The target is a lysozyme inhibitor LprI-like N-terminal domain-containing protein from Microvirga.

Target sequence: MKGNSFCFAILALALAAGWQPARAASFDCAKAETPDEKAVCADRALNDQDVEMSVLYTQLKPLLGMGARGDMEDAQVAWLKRRESCGGDRACLGRVYEERVLQLRGGFEALAKRGPF

Starting minibinder: MIEIEIYAEPEGKYIVYEYVFYFEHKGEPKVRRYIVPLPASMSDRNREVAVRTNKDIFLVFVRGEIARP

Folding the sequences together gives this model.
């Protein structure tokens, strides 16, 4: 009757397993390979910023003319390299996401002032 | 004063969101509607952030319209 330790261990494991699958905002967290991607998947606030950035980018891009759209796409590629250079540094990642979100929001403000595009 | 209503309707693999803005411009009532489908598979948290972000985008356009003389 003293060998009942097995029930104790089972209870602890069941609660921890529910948080393994992460849901990427702009990428599949199950396929996260670089330290920056892993940090975004592990940090709720960074993940929220990634969702916001992704929505802003995907909504803004089709509203631009062909040349400006290409510049936006190039800027996004360059920004992804900047994010990668942060590594897993969450403070660095937070700053690069905040800057990009502000840039993208500024694009909508500019469209609203210029009239039809 | 801008009044905002957001409606959601499941349609296959998507939940279709309709953002409705009611406002007054130059003494006349105005309505602007925007429609954005989001994947039904999107997590509840990611969907909440996406819906809020789309609302913010459309509000920028509505405020821009109100600001025109």
């Amino acid at each position: 009757m003293k060998g009942n330790s097995f029930c104790f261990a089972i209870l602890a494991l069941a609660l921890a397993a529910g948080w393994q699958p992460a849901r990427a905002a702009s990428f599949d967290c199950a396929k996260a390979e670089t330290p920056d991607e892993k940090a975004v998947c592990a940090d709720r606030a960074l993940n929220d910023q990634d969702v916001e950035m992704s929505v802003l980018y995907t909504q803004l891009k089709p509203l631009l003319g062909m040349g400006a759209r290409g510049d936006m796409e190039d800027a996004q590629v360059a920004w992804l390299k900047r994010r990668e250079s942060c590594g897993g540094d969450r403070a660095c990642l937070g700053r690069v996401y905040e800057e990009r979100v502000l840039q993208l929001r500024g694009g909508f403000e500019a469209l609203a002032k210029r009239g039809p595009f | 004063m801008i009044e905002i209503e957001i409606y959601a309707e499941p349609e296959g693999k998507y939940i279709v969101y309709e953002y409705v803005f009611y406002f007054e411009h130059k003494g006349e009532p105005k309505v602007r509607r925007y429609i954005v489908p989001l994947p039904a598979s999107m997590s509840d948290r990611n969907r909440e952030v996406a819906v809020r972000t789309n609302k913010d985008i459309f509000l920028v356009f509505v405020r821009g319209e109100i600001a025109r003389p």

Every structure and every effect on binding described here comes from computation, and none has been measured.

The first variant carries V49N. Val49, on the binder's helix, rests against the target's Asp48, Val51 and Glu52. The mutation is predicted to be very harmful, so the starting design remains the running best. Asn49 hydrogen-bonds to the backbone of Asp48 and still meets Val51, but no longer packs against Asp48 or Glu52. Even acidic residues have nonpolar carbons to cover, and the new bond probably cannot repay the loss of valine's close fit over them.

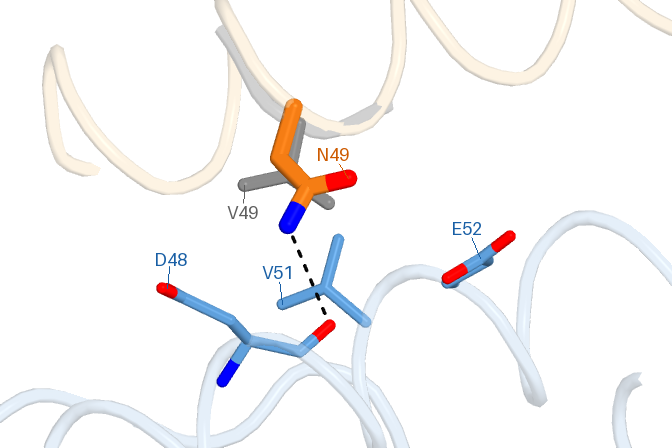
V49N beside the target's Asp48, Val51 and Glu52, with the old side chain in gray, the new one in orange and target residues in blue. These views use one predicted model apiece and draw its polar contacts as dashes; the discussion ignores those that don't recur across predictions.

Farther along the helix, F61H replaces a phenylalanine that lies against the target's Leu63, Phe108 and Ala112. This variant scores far below the running best. The binder shifts, and His61 trades those neighbors for the target's Phe117. A smaller, more polar ring is likely a poor match for the hydrophobic patch that phenylalanine covers.

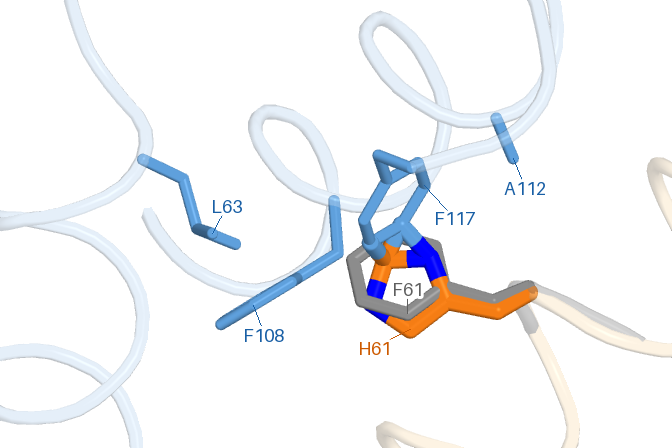
F61H with the target's Leu63, Phe108, Ala112 and Phe117, the old binder laid onto the new pose.

N46Y alters a helix residue that hydrogen-bonds to the backbone of Ala24, in a target loop, and touches the target's Val51. The predicted harm is large. Yet Tyr46 keeps both interactions and adds packing against the target's Ala24 and Ala25, so the contacts alone do not explain the result. The bulky ring may be awkward to accommodate beside the loop.

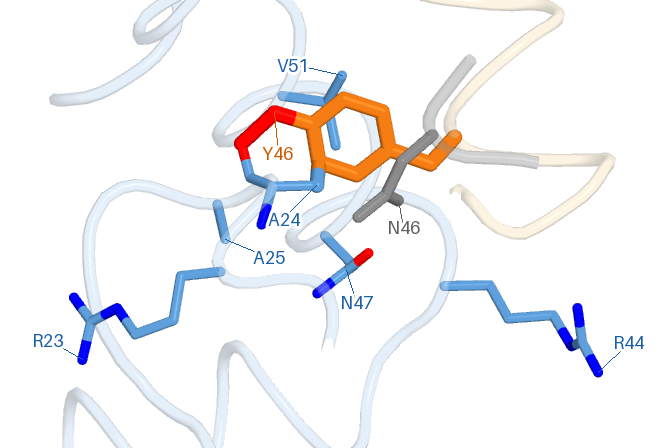
N46Y among the target's Arg23, Ala24, Ala25, Asn47 and Val51.

On the binder's third strand, V36Y enlarges a valine that only grazes the target's Gln59. The variant scores about level with the running best and is not kept. In a shifted pose, Tyr36 leans on the target's Trp19 and Gln59. The binder's Asp56 gains packing against the target's Arg105, while its Phe61 loses touch with the target's Leu63. These gains and losses may simply cancel.

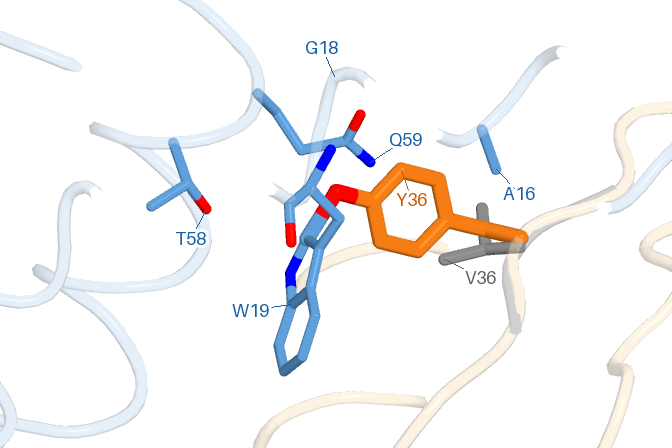
V36Y near the target's Trp19, Thr58 and Gln59, with the old binder superimposed on the new pose.

R45K exchanges one positive side chain for another on the binder's helix. Arg45 forms a salt bridge with the target's Asp48, but also lies against the target's like-charged Arg44. The swap is predicted to be harmless, with no real gain, and arginine stays. Lys45 lacks the salt bridge and merely brushes Arg44, which suggests that an attraction and a repulsion are given up together.

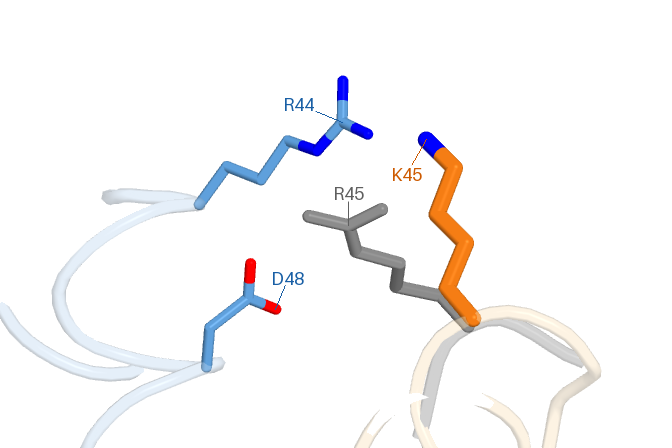
R45K shown with the target's Arg44 and Asp48.

N46L puts a nonpolar side chain of similar size in place of the asparagine that contacts the target's Ala24 backbone and Val51. It scores far below the running best. The pose moves, and Leu46 retains only the contact with Val51. Leucine's side chain cannot form hydrogen bonds, so the lost link to the loop is a plausible cost, although tyrosine shows that having such a link is not enough.

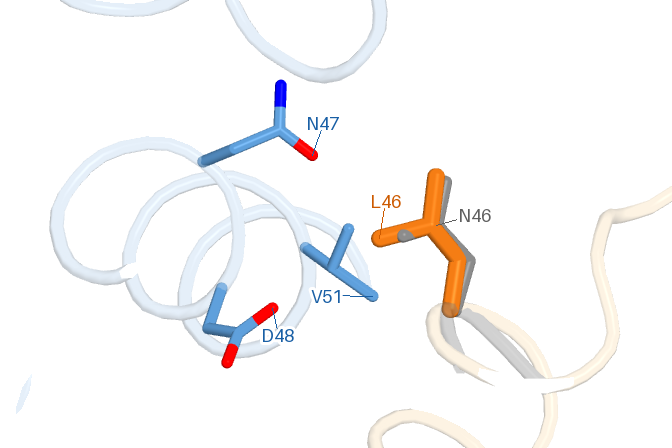
N46L with the target's Asn47, Asp48 and Val51, the old binder overlaid on the new pose.

The binder's Ala50, also in the helix, makes only glancing contact with the target's Val51 and Val55. Enlarging it through A50I is predicted to be strongly harmful. Ile50 does pack against both valines, and the binder's Asn46 gains a hydrogen bond to the backbone of the target's Arg23, so the contacts offer no clear cause. Perhaps a branched side chain is too large where the two proteins approach closely.

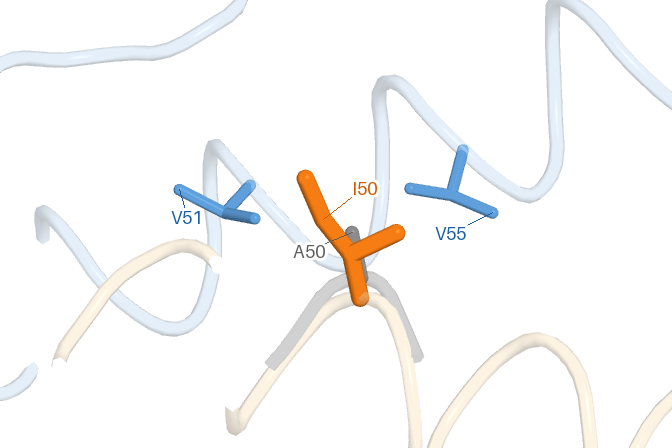
A50I opposite the target's Val51 and Val55.

V49Y introduces an aromatic ring where valine sits against the target's Asp48, Val51 and Glu52. This variant falls far below the running best. Its placement on the target cannot be modelled with confidence, so no contacts can be assigned to Tyr49. Taken with V49N, the result suggests that this site needs a side chain that is both compact and nonpolar.

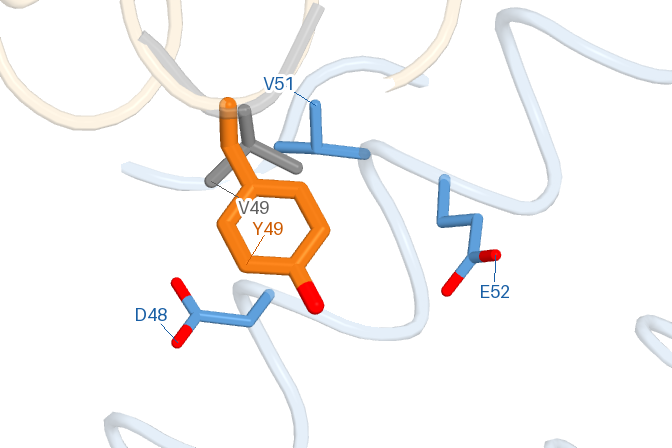
V49Y drawn with the target's Asp48, Val51 and Glu52.

I57V trims one carbon from a helix residue that is nestled among the target's Leu56, Gln59 and Phe108. The mutation is predicted to be harmful. Val57 reaches only Phe108. The chemistry is nearly unchanged, so the likely problem is length, with valine leaving part of the site unfilled.

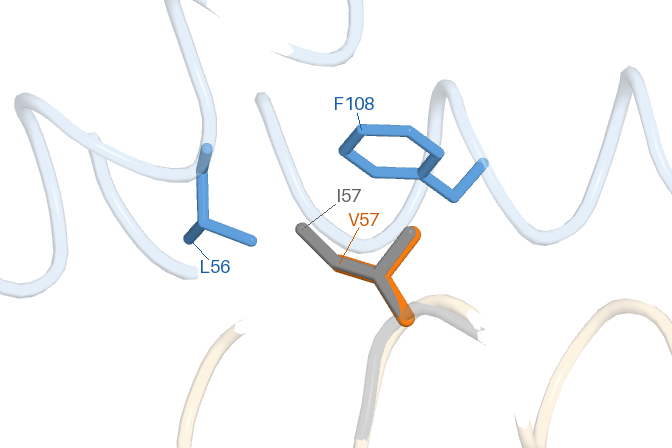
I57V beside the target's Leu56 and Phe108, with the old binder laid onto the new pose.

I57T replaces the same isoleucine, with its contacts to the target's Leu56, Gln59 and Phe108, by a small polar residue. Here the variant scores far below the running best. Thr57, like valine, touches only Phe108, but the binder also loses the hydrogen bond from its Asn54 to the target's Gln59 and the salt bridge from its Asp56 to the target's Arg105. Good hydrophobic packing at position 57 seems to support the polar contacts around it.

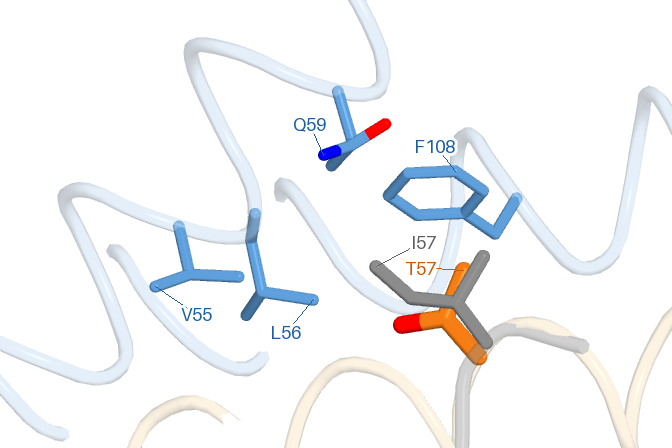
I57T amid the target's Val55, Leu56, Gln59 and Phe108.

V60K brings a positive charge to a helix position where valine contacts the target's Phe108 and Glu109. The prediction is that this is harmful. Lys60 lies along Glu109 and forms a salt bridge with it, but leaves Phe108, and the bridge between the binder's Asp56 and the target's Arg105 disappears. The new ion pair is apparently worth less than the old pair and the hydrophobic contact combined.

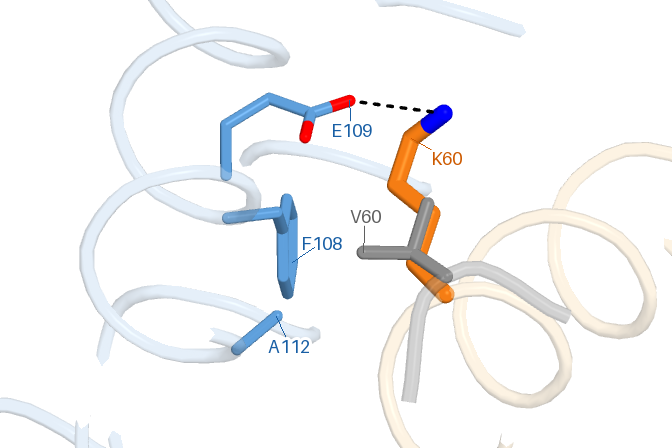
V60K with the target's Phe108, Glu109 and Ala112.

In the middle of the binder's helix, T53N changes a threonine that fits against the target's Glu52, Val55 and Leu56. It is predicted to be severely harmful. No reliable bound arrangement emerges, which makes any explanation tentative. Threonine's branched shape and methyl group may suit this largely nonpolar surface in a way that an amide cannot.

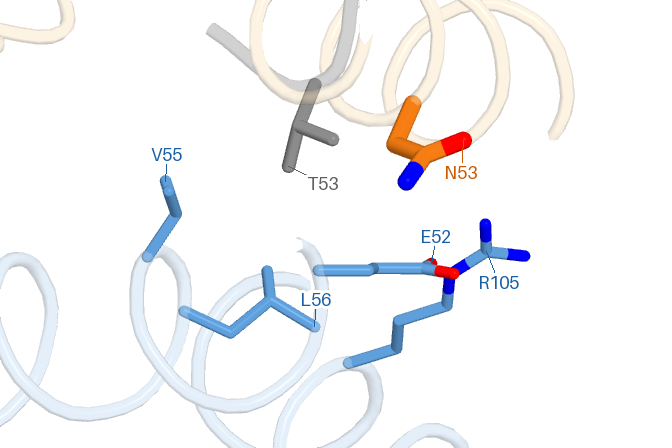
T53N near the target's Glu52, Val55, Leu56 and Arg105.

N46W places the largest aromatic side chain where asparagine meets the target's Ala24 backbone and Val51. The variant scores far below the running best. With the binder repositioned, Trp46 presses on the target's Ala24, Ala25 and Val51 and hydrogen-bonds to its Asn47 instead of the loop backbone. As with tyrosine, extra contact brings no predicted benefit, possibly because a rigid ring keeps the helix from seating well.

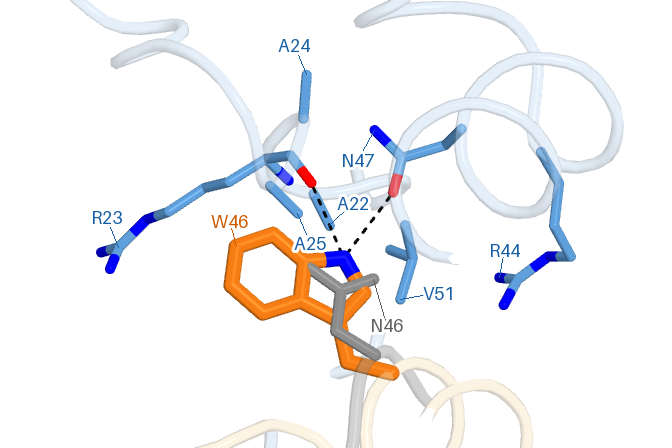
N46W surrounded by the target's Arg23, Ala24, Ala25, Asn47 and Val51.

V60L lengthens the valine that touches the target's Phe108 and Glu109 while keeping it nonpolar. This mutation is predicted to be harmless but no improvement, and it is not carried forward. The pose adjusts, and Leu60 contacts only Glu109. Since leucine also gives up Phe108, the harm from lysine more likely reflects its charge or the lost salt bridge to the target's Arg105.

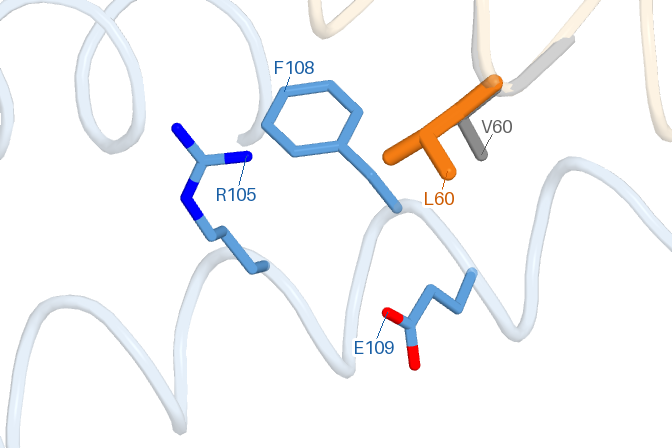
V60L with the target's Arg105, Phe108 and Glu109, the old binder superimposed on the new pose.

F61W widens the ring that covers the target's Leu63, Phe108 and Ala112. It scores far below the running best. Trp61 keeps all of those partners and adds the target's Leu111, though the binder moves in the process. The contacts do not account for the drop, but with histidine also faring badly, the patch appears to favor phenylalanine's particular size and wholly nonpolar ring.

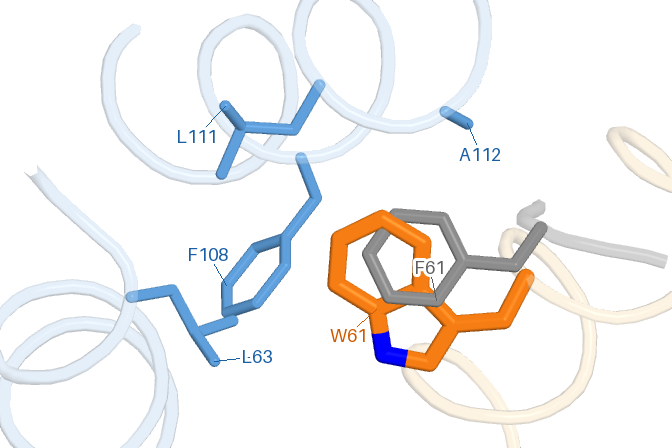
F61W against the target's Leu63, Phe108, Leu111 and Ala112.

N46Q adds one methylene group to the asparagine that bonds to the target's Ala24 backbone and touches its Val51. The mutation is predicted to be helpful, and this variant becomes the running best. In a shifted pose, Gln46 stays against Val51 and hydrogen-bonds to the backbone of the target's Arg23. A longer, flexible amide may reach the loop more comfortably, offering the polarity that leucine lacks without the bulk of an aromatic ring.

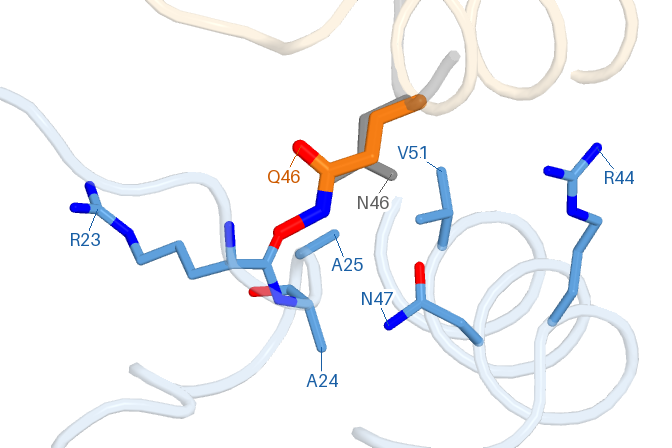
N46Q among the target's Arg23, Ala24, Ala25, Asn47 and Val51.

E5K, made on top of N46Q, reverses a charge on the binder's first strand, where Glu5 has no consistent contact with the target. The variant scores above the running best and takes its place. The pose changes, but Lys5 has no consistent contact either, so the interface does not explain the gain. An indirect effect on the binder's fold or overall charge is possible.

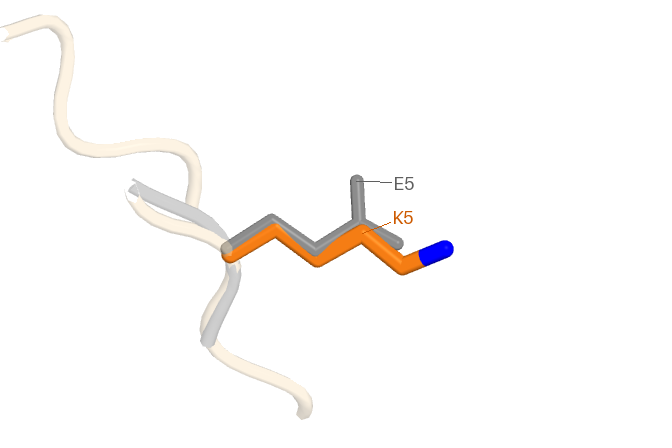
E5K on the binder, with no target residue near enough to be drawn.

The overall best design combines N46Q and E5K and scores far above the starting design. Its sequence is: MIEIKIYAEPEGKYIVYEYVFYFEHKGEPKVRRYIVPLPASMSDRQREVAVRTNKDIFLVFVRGEIARP

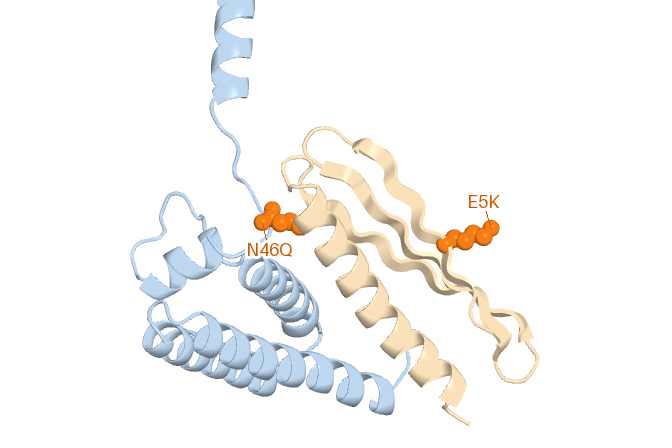
The whole final complex, with the target in pale blue, the binder in pale orange and the side chains changed by E5K and N46Q as orange spheres.

In this confidently modelled complex, one face of the binder's helix carries most of the interface, and the predictions favor closely fitted side chains along its center. They prefer compact Val49 against the target's Asp48, Val51 and Glu52, a small alanine at binder position 50, and branched Thr53 against the target's Glu52, Val55 and Leu56. The full length of Ile57 suits the target's Leu56, Gln59 and Phe108, while the plain ring of Phe61 suits its Leu63, Phe108, Ala112 and Phe117. Binder position 60 accepts either valine or leucine.

Around that center, the predictions favor polar contacts. Binder position 46 does best with a slim amide, especially glutamine, which in the final model packs against the target's Arg23 and Val51 and now directs its hydrogen bond to the target's Asn47. The binder's Asn54 and Asp56 appear worth preserving for their links to the target's Gln59 and Arg105, whereas its position 45 tolerates arginine or lysine. Outside the helix, the binder's Tyr34 and Arg68 bond to the target backbone at Phe117 and Ala112, respectively, though no variant tests their importance. Away from the interface, lysine is preferred over glutamate at binder position 5.

The binder changes to avoid, on these predictions, are aromatic rings at 46 or 49, leucine at 46, isoleucine at 50, asparagine at 49 or 53, a shorter side chain at 57, lysine at 60, and histidine or tryptophan at 61. Along this helix, the predictions favor matching the size and polarity of each site over simply adding contacts.